Designing a minibinder against an Lrp/AsnC family regulator

This site on an Lrp/AsnC family transcriptional regulator posed a problem of mixed chemistry. It offered a strand with exposed backbone groups, acidic and hydrophobic side chains close together, and a neighbouring helix bearing methionine and tyrosine. A binder had to cover the greasy parts while replacing the hydrogen bonds that the polar parts would otherwise make with water.

Target sequence: MQIDDTDRRLLRQLLANPMAPTADLAARAGVTEATCWRRLDRLRARGILRGQQAVIDWRALGFQVEVSLRVTLDKTNPRAFDEFIAQARLVPEVLEIQTFLGRVDLRLNIIARDMGHYQEIYRDRILTLPHITDLEALMHLSDIKSDESLPI

Starting binder, 71 residues: ERRYVLPLATVDGFRFYLEIDVRDRRRLRELLRRAERLIEEFIRAFPDLSERDAEEIRRQFREIKREILEQ

In silico complex, binder last:
């Protein structure tokens, strides 16, 4: 499935101004509003434009603790990954789950309001997850908020 | 140096670390105050830590703080 230069211009404008009205996106991309609607609709239908999401500064909402939790599973059970991931997804404070090949099997990104809250999540929700053989918690503290963008 | 790693504890065989990522040294004192506060919260949140282990964490943080400030 190919995208053309017009599609690329629209996607760049959308990434730069996700909240912009369709008329503004069209004008910045050099197309009519009707063309903009049709092109974005086709990009959605083909699964290229999968959606939009809000990016919220959870630190401003009072979450002061961020933990990268590295997990090793007992892989003698062939369902270990599927069962672990299914249960880990139920933990609201787990923002991200990544899988790896190597000594560490997964990484969870966890947020909490404070260390007391993290300890509760850890004891009540993390330690109860199935198949864990090892955990390593890296509590991250930085003076800079990170940004996200696509290299297009 | 931009990243400093402090071992905090091993609890039930599982390891805990603090990573301090210094990118803007103009905010350094605030970052170090936040690190110290987080360390004290950790010690309170995991009461099975002995007073000796808690003091060792504090000692190691003071060494890292000195290294950061001397840069």
């Amino acid at each position: 499935m190919q995208i053309d230069d017009t599609d690329r211009r629209l996607l760049r404008q959308l990434l730069a101004n996700p909240m912009a009205p369709t008329a503004d996106l069209a004008a910045r991309a050099g197309v009519t509003e009707a063309t903009c609607w049709r092109r974005l609709d086709r990009l959605r239908a083909r699964g290229i434009l999968r959606g939009q999401q809000a990016v919220i500064d959870w630190r401003a909402l009072g979450f002061q603790v961020e933990v990268s939790l590295r997990v090793t599973l007992d892989k003698t059970n062939p369902r270990a990954f599927d069962e672990f991931i299914a249960q880990a997804r139920l933990v609201p404070e787990v923002l991200e789950i990544q899988t790896f090949l190597g000594r560490v099997d997964l990484r969870l990104n966890i947020i909490a309001r404070d260390m007391g809250h993290y300890q509760e999540i850890y004891r009540d929700r993390i330690l109860t997850l199935p198949h864990i053989t090892d955990l390593e918690a890296l509590m991250h503290l930085s003076d800079i908020k990170s940004d996200e963008s696509l290299p297009i | 140096e931009r990243r400093y790693v402090l071992p905090l504890a091993t609890v039930d065989g599982f390891r805990f670390y603090l990573e301090i990522d210094v990118r803007d040294r103009r905010r350094l004192r605030e970052l170090l105050r936040r690190a110290e506060r987080l360390i004290e919260e950790f010690i309170r949140a995991f009461p099975d830590l002995s007073e000796r282990d808690a003091e060792e964490i504090r000692r190691q943080f003071r060494e890292i703080k000195r290294e950061i400030l001397e840069q």

The starting binder paired its second strand with the target's strand from L135 to L141, and laid its first helix across the target's M115 and L141. All structures here were computed, and each effect reflects a prediction model's interface score rather than a measurement. Every mutant was built on, and compared with, the best design so far, called the parent. Swaps always name binder residues.

Mutant 1. Y17E/A45F/F46W changed a strand tyrosine that hydrogen-bonded to the target's E136, a helix alanine against its M115 and Q119, and a loop phenylalanine against its Q119 and Y122. The mutant was predicted to bind worse, and the starting design remained the parent. No reliable complex emerged, so explanations are tentative: E17 may have repelled E136, or the larger rings may have crowded the target's helix.

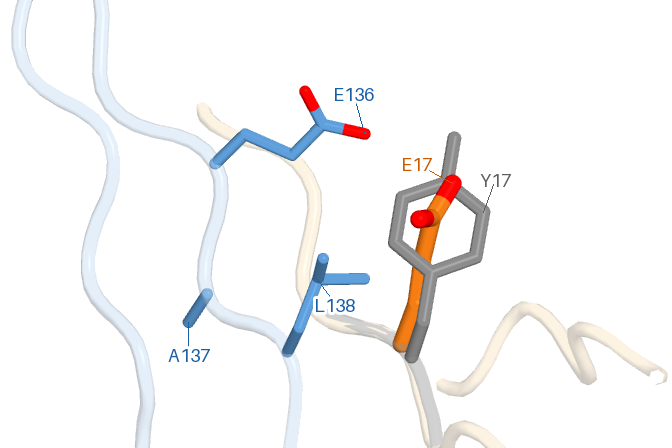
Y17E beside target E136, A137 and L138, with the old side chain gray, the new one orange and target residues blue, as in all close-ups. These views use one predicted model apiece and draw its polar contacts as dashes; a bond that most other predictions lack is treated as absent in the text.

Mutant 2. R15N/L18Y/E19N altered three positions in the pairing strand. R15 had formed salt bridges with the target's D134 and E136, L18 had touched its M139, and E19 had hydrogen-bonded to its H140. Computed binding went down sharply, and the placement of the binder became uncertain. Asparagine cannot make salt bridges and tends to suit strands poorly, so either asparagine might have contributed.

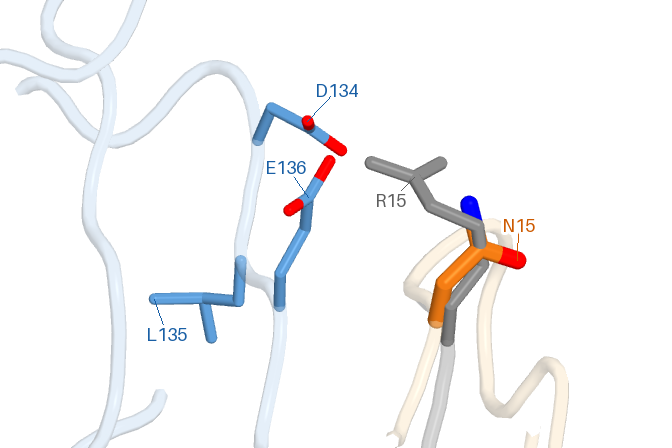
R15N with target D134, L135 and E136.

Mutant 3. L31N/E41M involved two helix residues: L31 lay against the target's L141, S142 and D143, while E41 touched its M115 and hydrogen-bonded to that residue's backbone. This mutant was far inferior by the score and had no dependable binding geometry. One swap put a polar amide at a hydrophobic contact and the other removed a hydrogen-bonding group, both plausible costs.

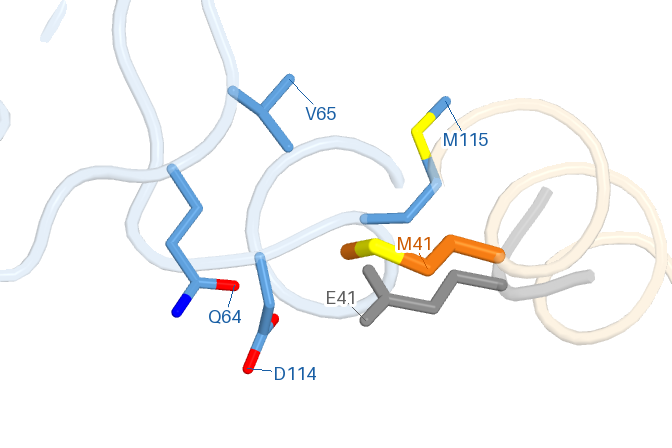
E41M near target V65, D114 and M115.

Mutant 4. E19R/D24Y replaced the glutamate contacting the target's L138 and H140, and a loop aspartate whose link to its D143 was a backbone hydrogen bond. Predicted affinity decreased, and the model could not settle on a complex. Arginine may have been a poorer partner for H140, though tyrosine could also have reshaped the binder's loop.

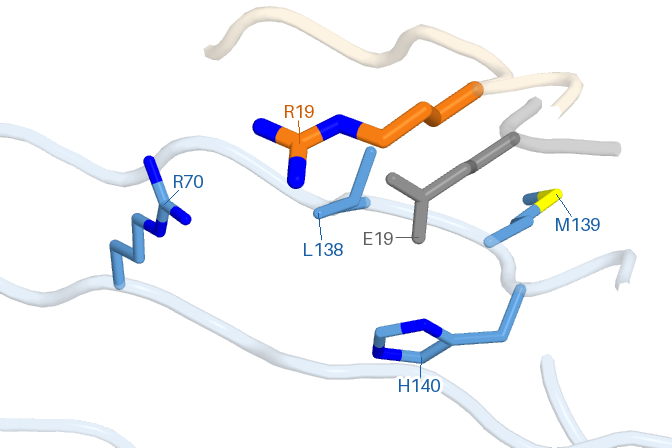
E19R among target R70, L138, M139 and H140.

Mutant 5. L8A/R15E/R34F changed a first-strand leucine grazing the target's M139, the salt-bridging R15, and a helix arginine that lay against the target's L141 and hydrogen-bonded to its S142 backbone. The combination was expected to reduce affinity greatly. With no trustworthy structure, the simplest inference was repulsion between E15 and the target's two acids, perhaps compounded by phenylalanine's inability to donate the hydrogen bond.

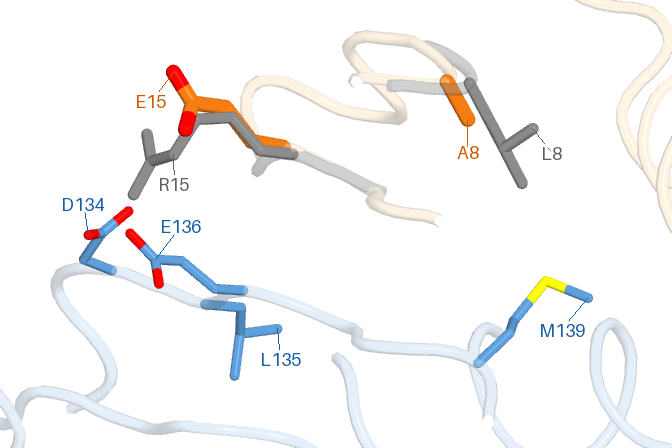
R15E and L8A with target D134, L135, E136 and M139.

Mutant 6. F14Y/R34K/F42K changed R34 again, along with two phenylalanines: F14 rested on the target's L127, D134 and L135, and F42 on its M115 and M139. The mutant was predicted to bind much worse, without a well-defined position on the target. Placing a lysine charge against two methionines seemed the likeliest penalty, although the milder swaps could not be cleared.

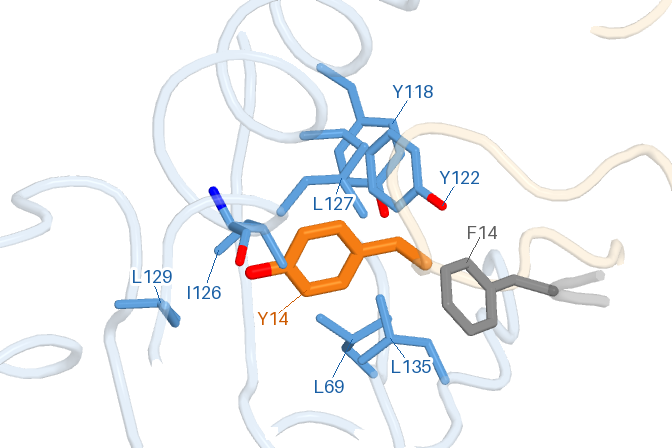
F14Y overlaid on the parent's pose, near target Y122, L127 and L135.

Mutant 7. I20Y/L38E exchanged a strand isoleucine in marginal contact with the target's L141 and a helix leucine resting on its M115. Computed binding went down, and the new contacts could not be established. A carboxylate is costly to strip of water beside methionine, and tyrosine may have been too bulky at position 20.

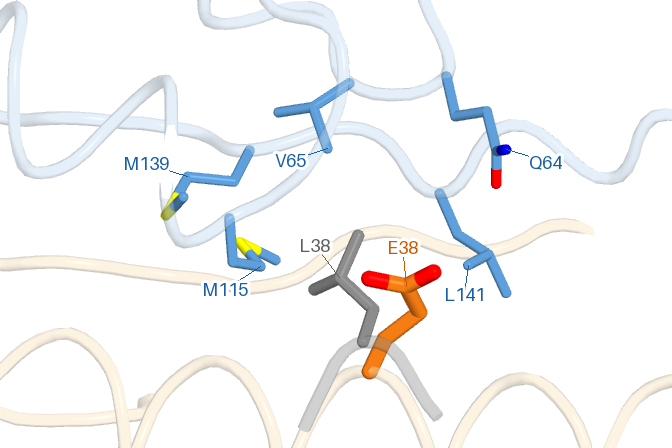
L38E near target V65, M115, M139 and L141.

Mutant 8. F14L/R23F replaced the ring lying on the target's L127 and L135, and a loop arginine that touched its I144 and made a backbone hydrogen bond with its D143. The result was inferior by the score, with no convincing docked arrangement. Leucine may have filled the space less well than phenylalanine, but the loop swap could equally have been responsible.

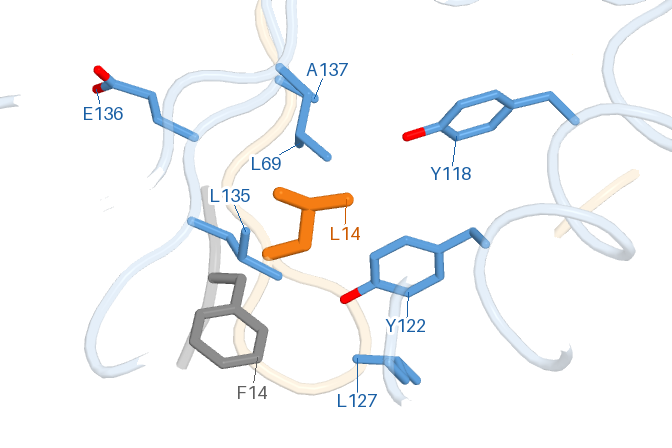
F14L with target Y122, L127, L135 and A137.

Mutant 9. L8Y/L31Y/A35E enlarged three binder residues. L8 had brushed the target's M139, L31 had covered its L141 through D143, and A35 had just reached its L141. Predicted affinity decreased steeply, leaving the starting design as the parent. The complex was too uncertain to read, but crowding and a new charge near L141 were reasonable suspects.

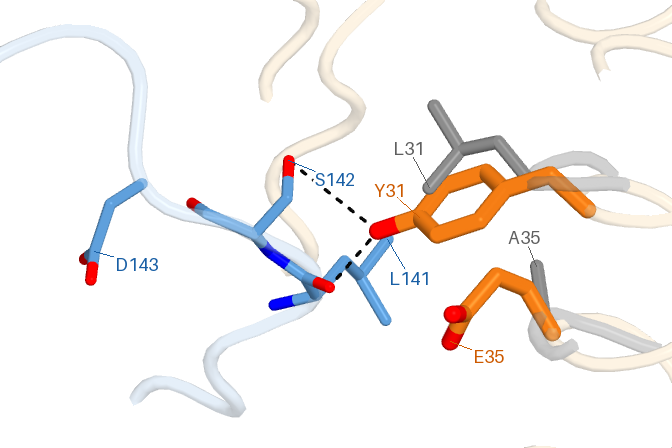
L31Y and A35E beside target L141, S142 and D143.

Mutant 10. I20L/D21E made two conservative swaps at the end of the pairing strand. I20 had only grazed the target's L141, while D21 had paired with that residue's backbone and touched S142. The mutant was predicted to bind better and became the parent. L20 now sat properly against L141, and E21 reached the target's H140 while keeping the earlier contacts. Leucine's different branching and glutamate's extra methylene probably improved the fit, though their shares were not separated.

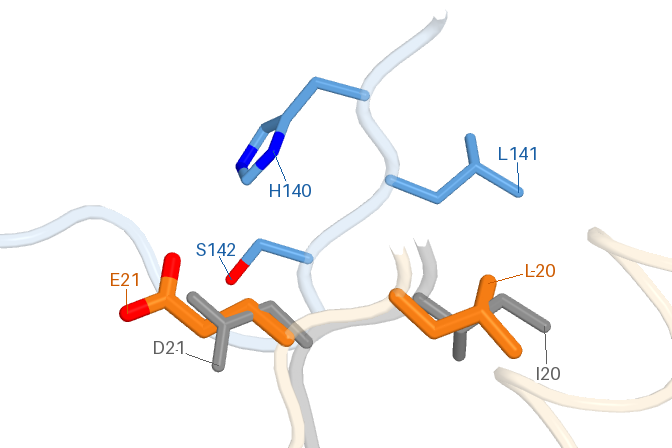
D21E and I20L with target H140, L141 and S142.

Mutant 11. E19S/E21L removed the two binder acids contacting the target's H140, both of which also paired with its backbone. Computed binding fell a long way, and no credible complex remained. Serine and leucine can still make backbone hydrogen bonds, which suggested that the side chains around H140 mattered too.

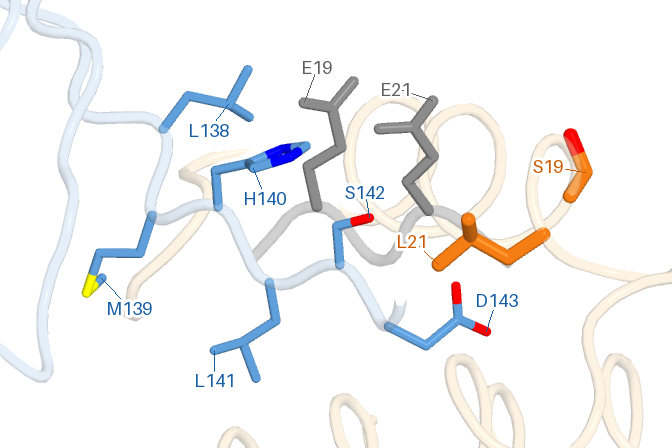
E21L and E19S overlaid on the parent's pose, along target L138 to D143.

Mutant 12. E21N/F46H changed the glutamate against the target's H140 and S142, and the ring against its Q119 and Y122. These swaps were expected to reduce affinity substantially, and the model placed the binder only doubtfully. Asparagine lacks the charge of both acids previously accepted at position 21, while histidine offers a smaller, more polar surface than phenylalanine; either could have hurt.

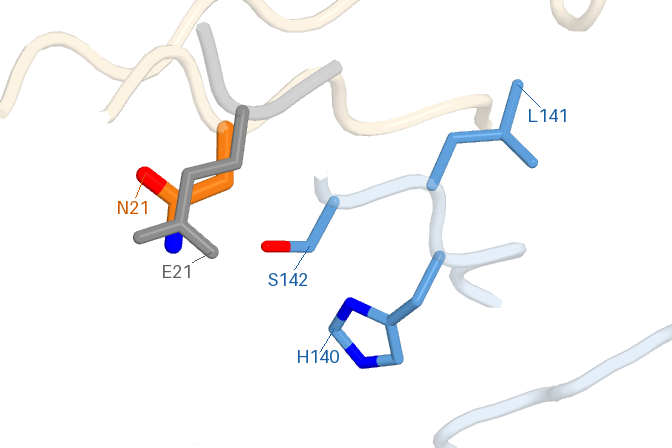
E21N beside target H140, L141 and S142.

Mutant 13. V11I/E19D/L49I changed a first-strand valine skimming the target's Y122, the glutamate at its L138 and H140, and a loop leucine with no consistent target contact. Predicted affinity increased greatly, making this the new parent. D19 kept the glutamate's contacts, I11 lightly touched the target's Y122 and R123, and I49 made no lasting contact. The binder's D12 gained a hydrogen bond to Y122, while its L18 lost touch with M139. Subtle repositioning may have helped, but these small shifts did not clearly explain so large a gain.

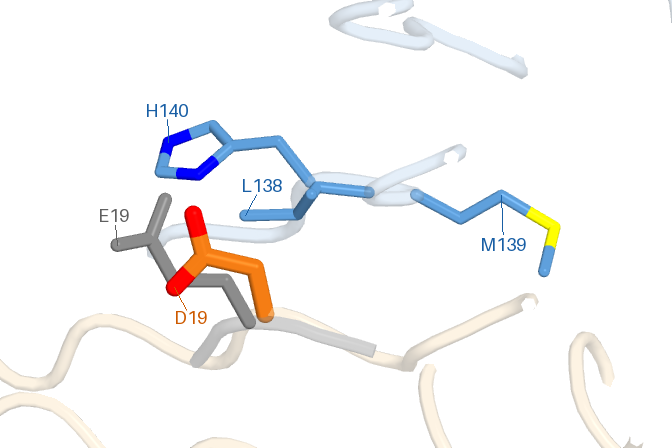
E19D with target L138, M139 and H140.

Mutant 14. R15Y/F46Q replaced the arginine bridging the target's D134 and E136, and the phenylalanine that by now lay against its Y118, Q119 and Y122. The mutant was much inferior by the score and lacked a reliable binding mode. Losing charge pairing and aromatic contact together was a plausible cause, consistent with the earlier mutants at both positions.

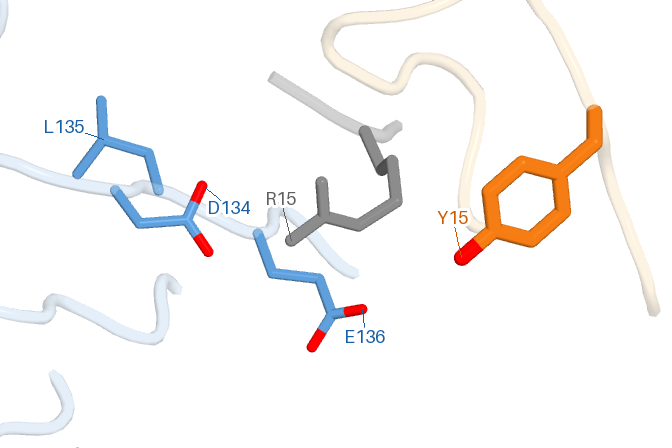
R15Y overlaid on the parent's pose, beside target D134, L135 and E136.

Mutant 15. A35F/F42M altered the helix alanine at the edge of the target's L141 and the ring spanning its M115 and M139. Computed binding went down markedly, so mutant 13 stayed the parent. Here the contacts could be read: F35 reached the target's L141 and S142, but M42 kept only M115. The binder's L31 also lost S142, while its D19 pressed against H140. The bulkier F35 may have displaced the helix, or methionine may have covered the hydrophobic patch less fully.

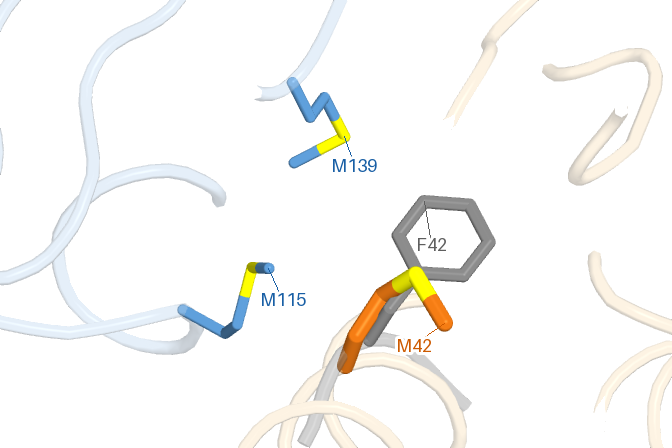
F42M with target M115 and M139.

Mutant 16. D48Q/I64F changed a loop aspartate that formed a salt bridge with the target's R123, and a second-helix isoleucine with no steady target contact. The mutant was superior by the score and was kept. Neither new residue held on to the target. The binder's R27 gained contact with D143, including a hydrogen bond to its backbone, while binder F16 lost M139, L18 lost L141, and E21 lost a hydrogen bond to H140. The contacts did not account for the gain, which may have come indirectly through the binder's fold.

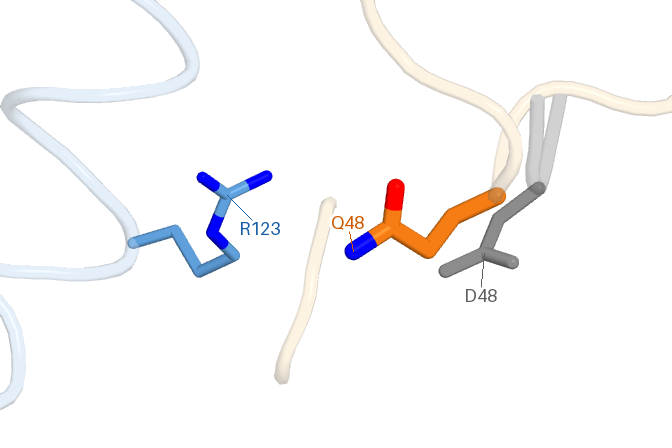
D48Q and target R123.

Mutant 16 was the best design overall, carrying V11I/E19D/I20L/D21E/D48Q/L49I/I64F. Its interface was confidently modelled, and it was predicted to bind far better than the start.

Final binder: ERRYVLPLATIDGFRFYLDLEVRDRRRLRELLRRAERLIEEFIRAFPQISERDAEEIRRQFREFKREILEQ

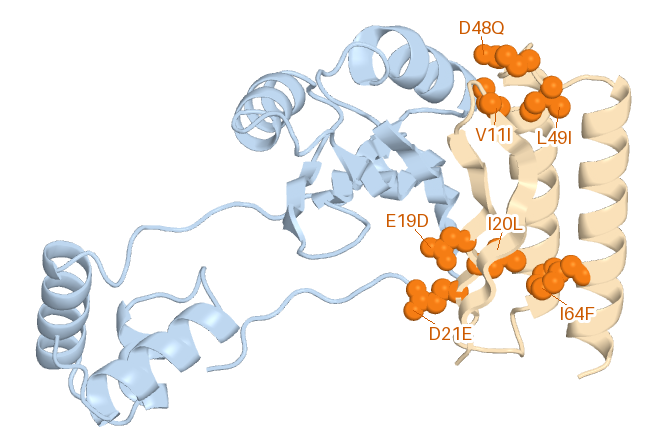
The final complex, with the target pale blue, the binder pale orange and side chains differing from the start as orange spheres.

Because every mutant combined swaps, the preferences at single positions remained inferences. The predictions favored a binder strand pairing through positions 15, 17, 19 and 21 with the target's backbone from L135 to L141. Along it, they favored arginine at 15 for the target's D134 and E136, tyrosine at 17 over E136 and L138, and acids at 19 and 21 around H140, with aspartate and glutamate respectively in the best design.

Hydrophobic cover came from binder F14 on the target's L127 and L135, F16 and F46 on its Y122, L38 and F42 on its M115, and L20 and L31 on its L141. Binder D12, R27 and R34 added hydrogen bonds at the margins. The predictions argued against removing the charges at 15, 19 or 21, putting polar groups in the hydrophobic contacts, or enlarging the alanines at 35 and 45. They favored modest changes of shape that preserved each interface side chain's chemistry, with more freedom at the periphery.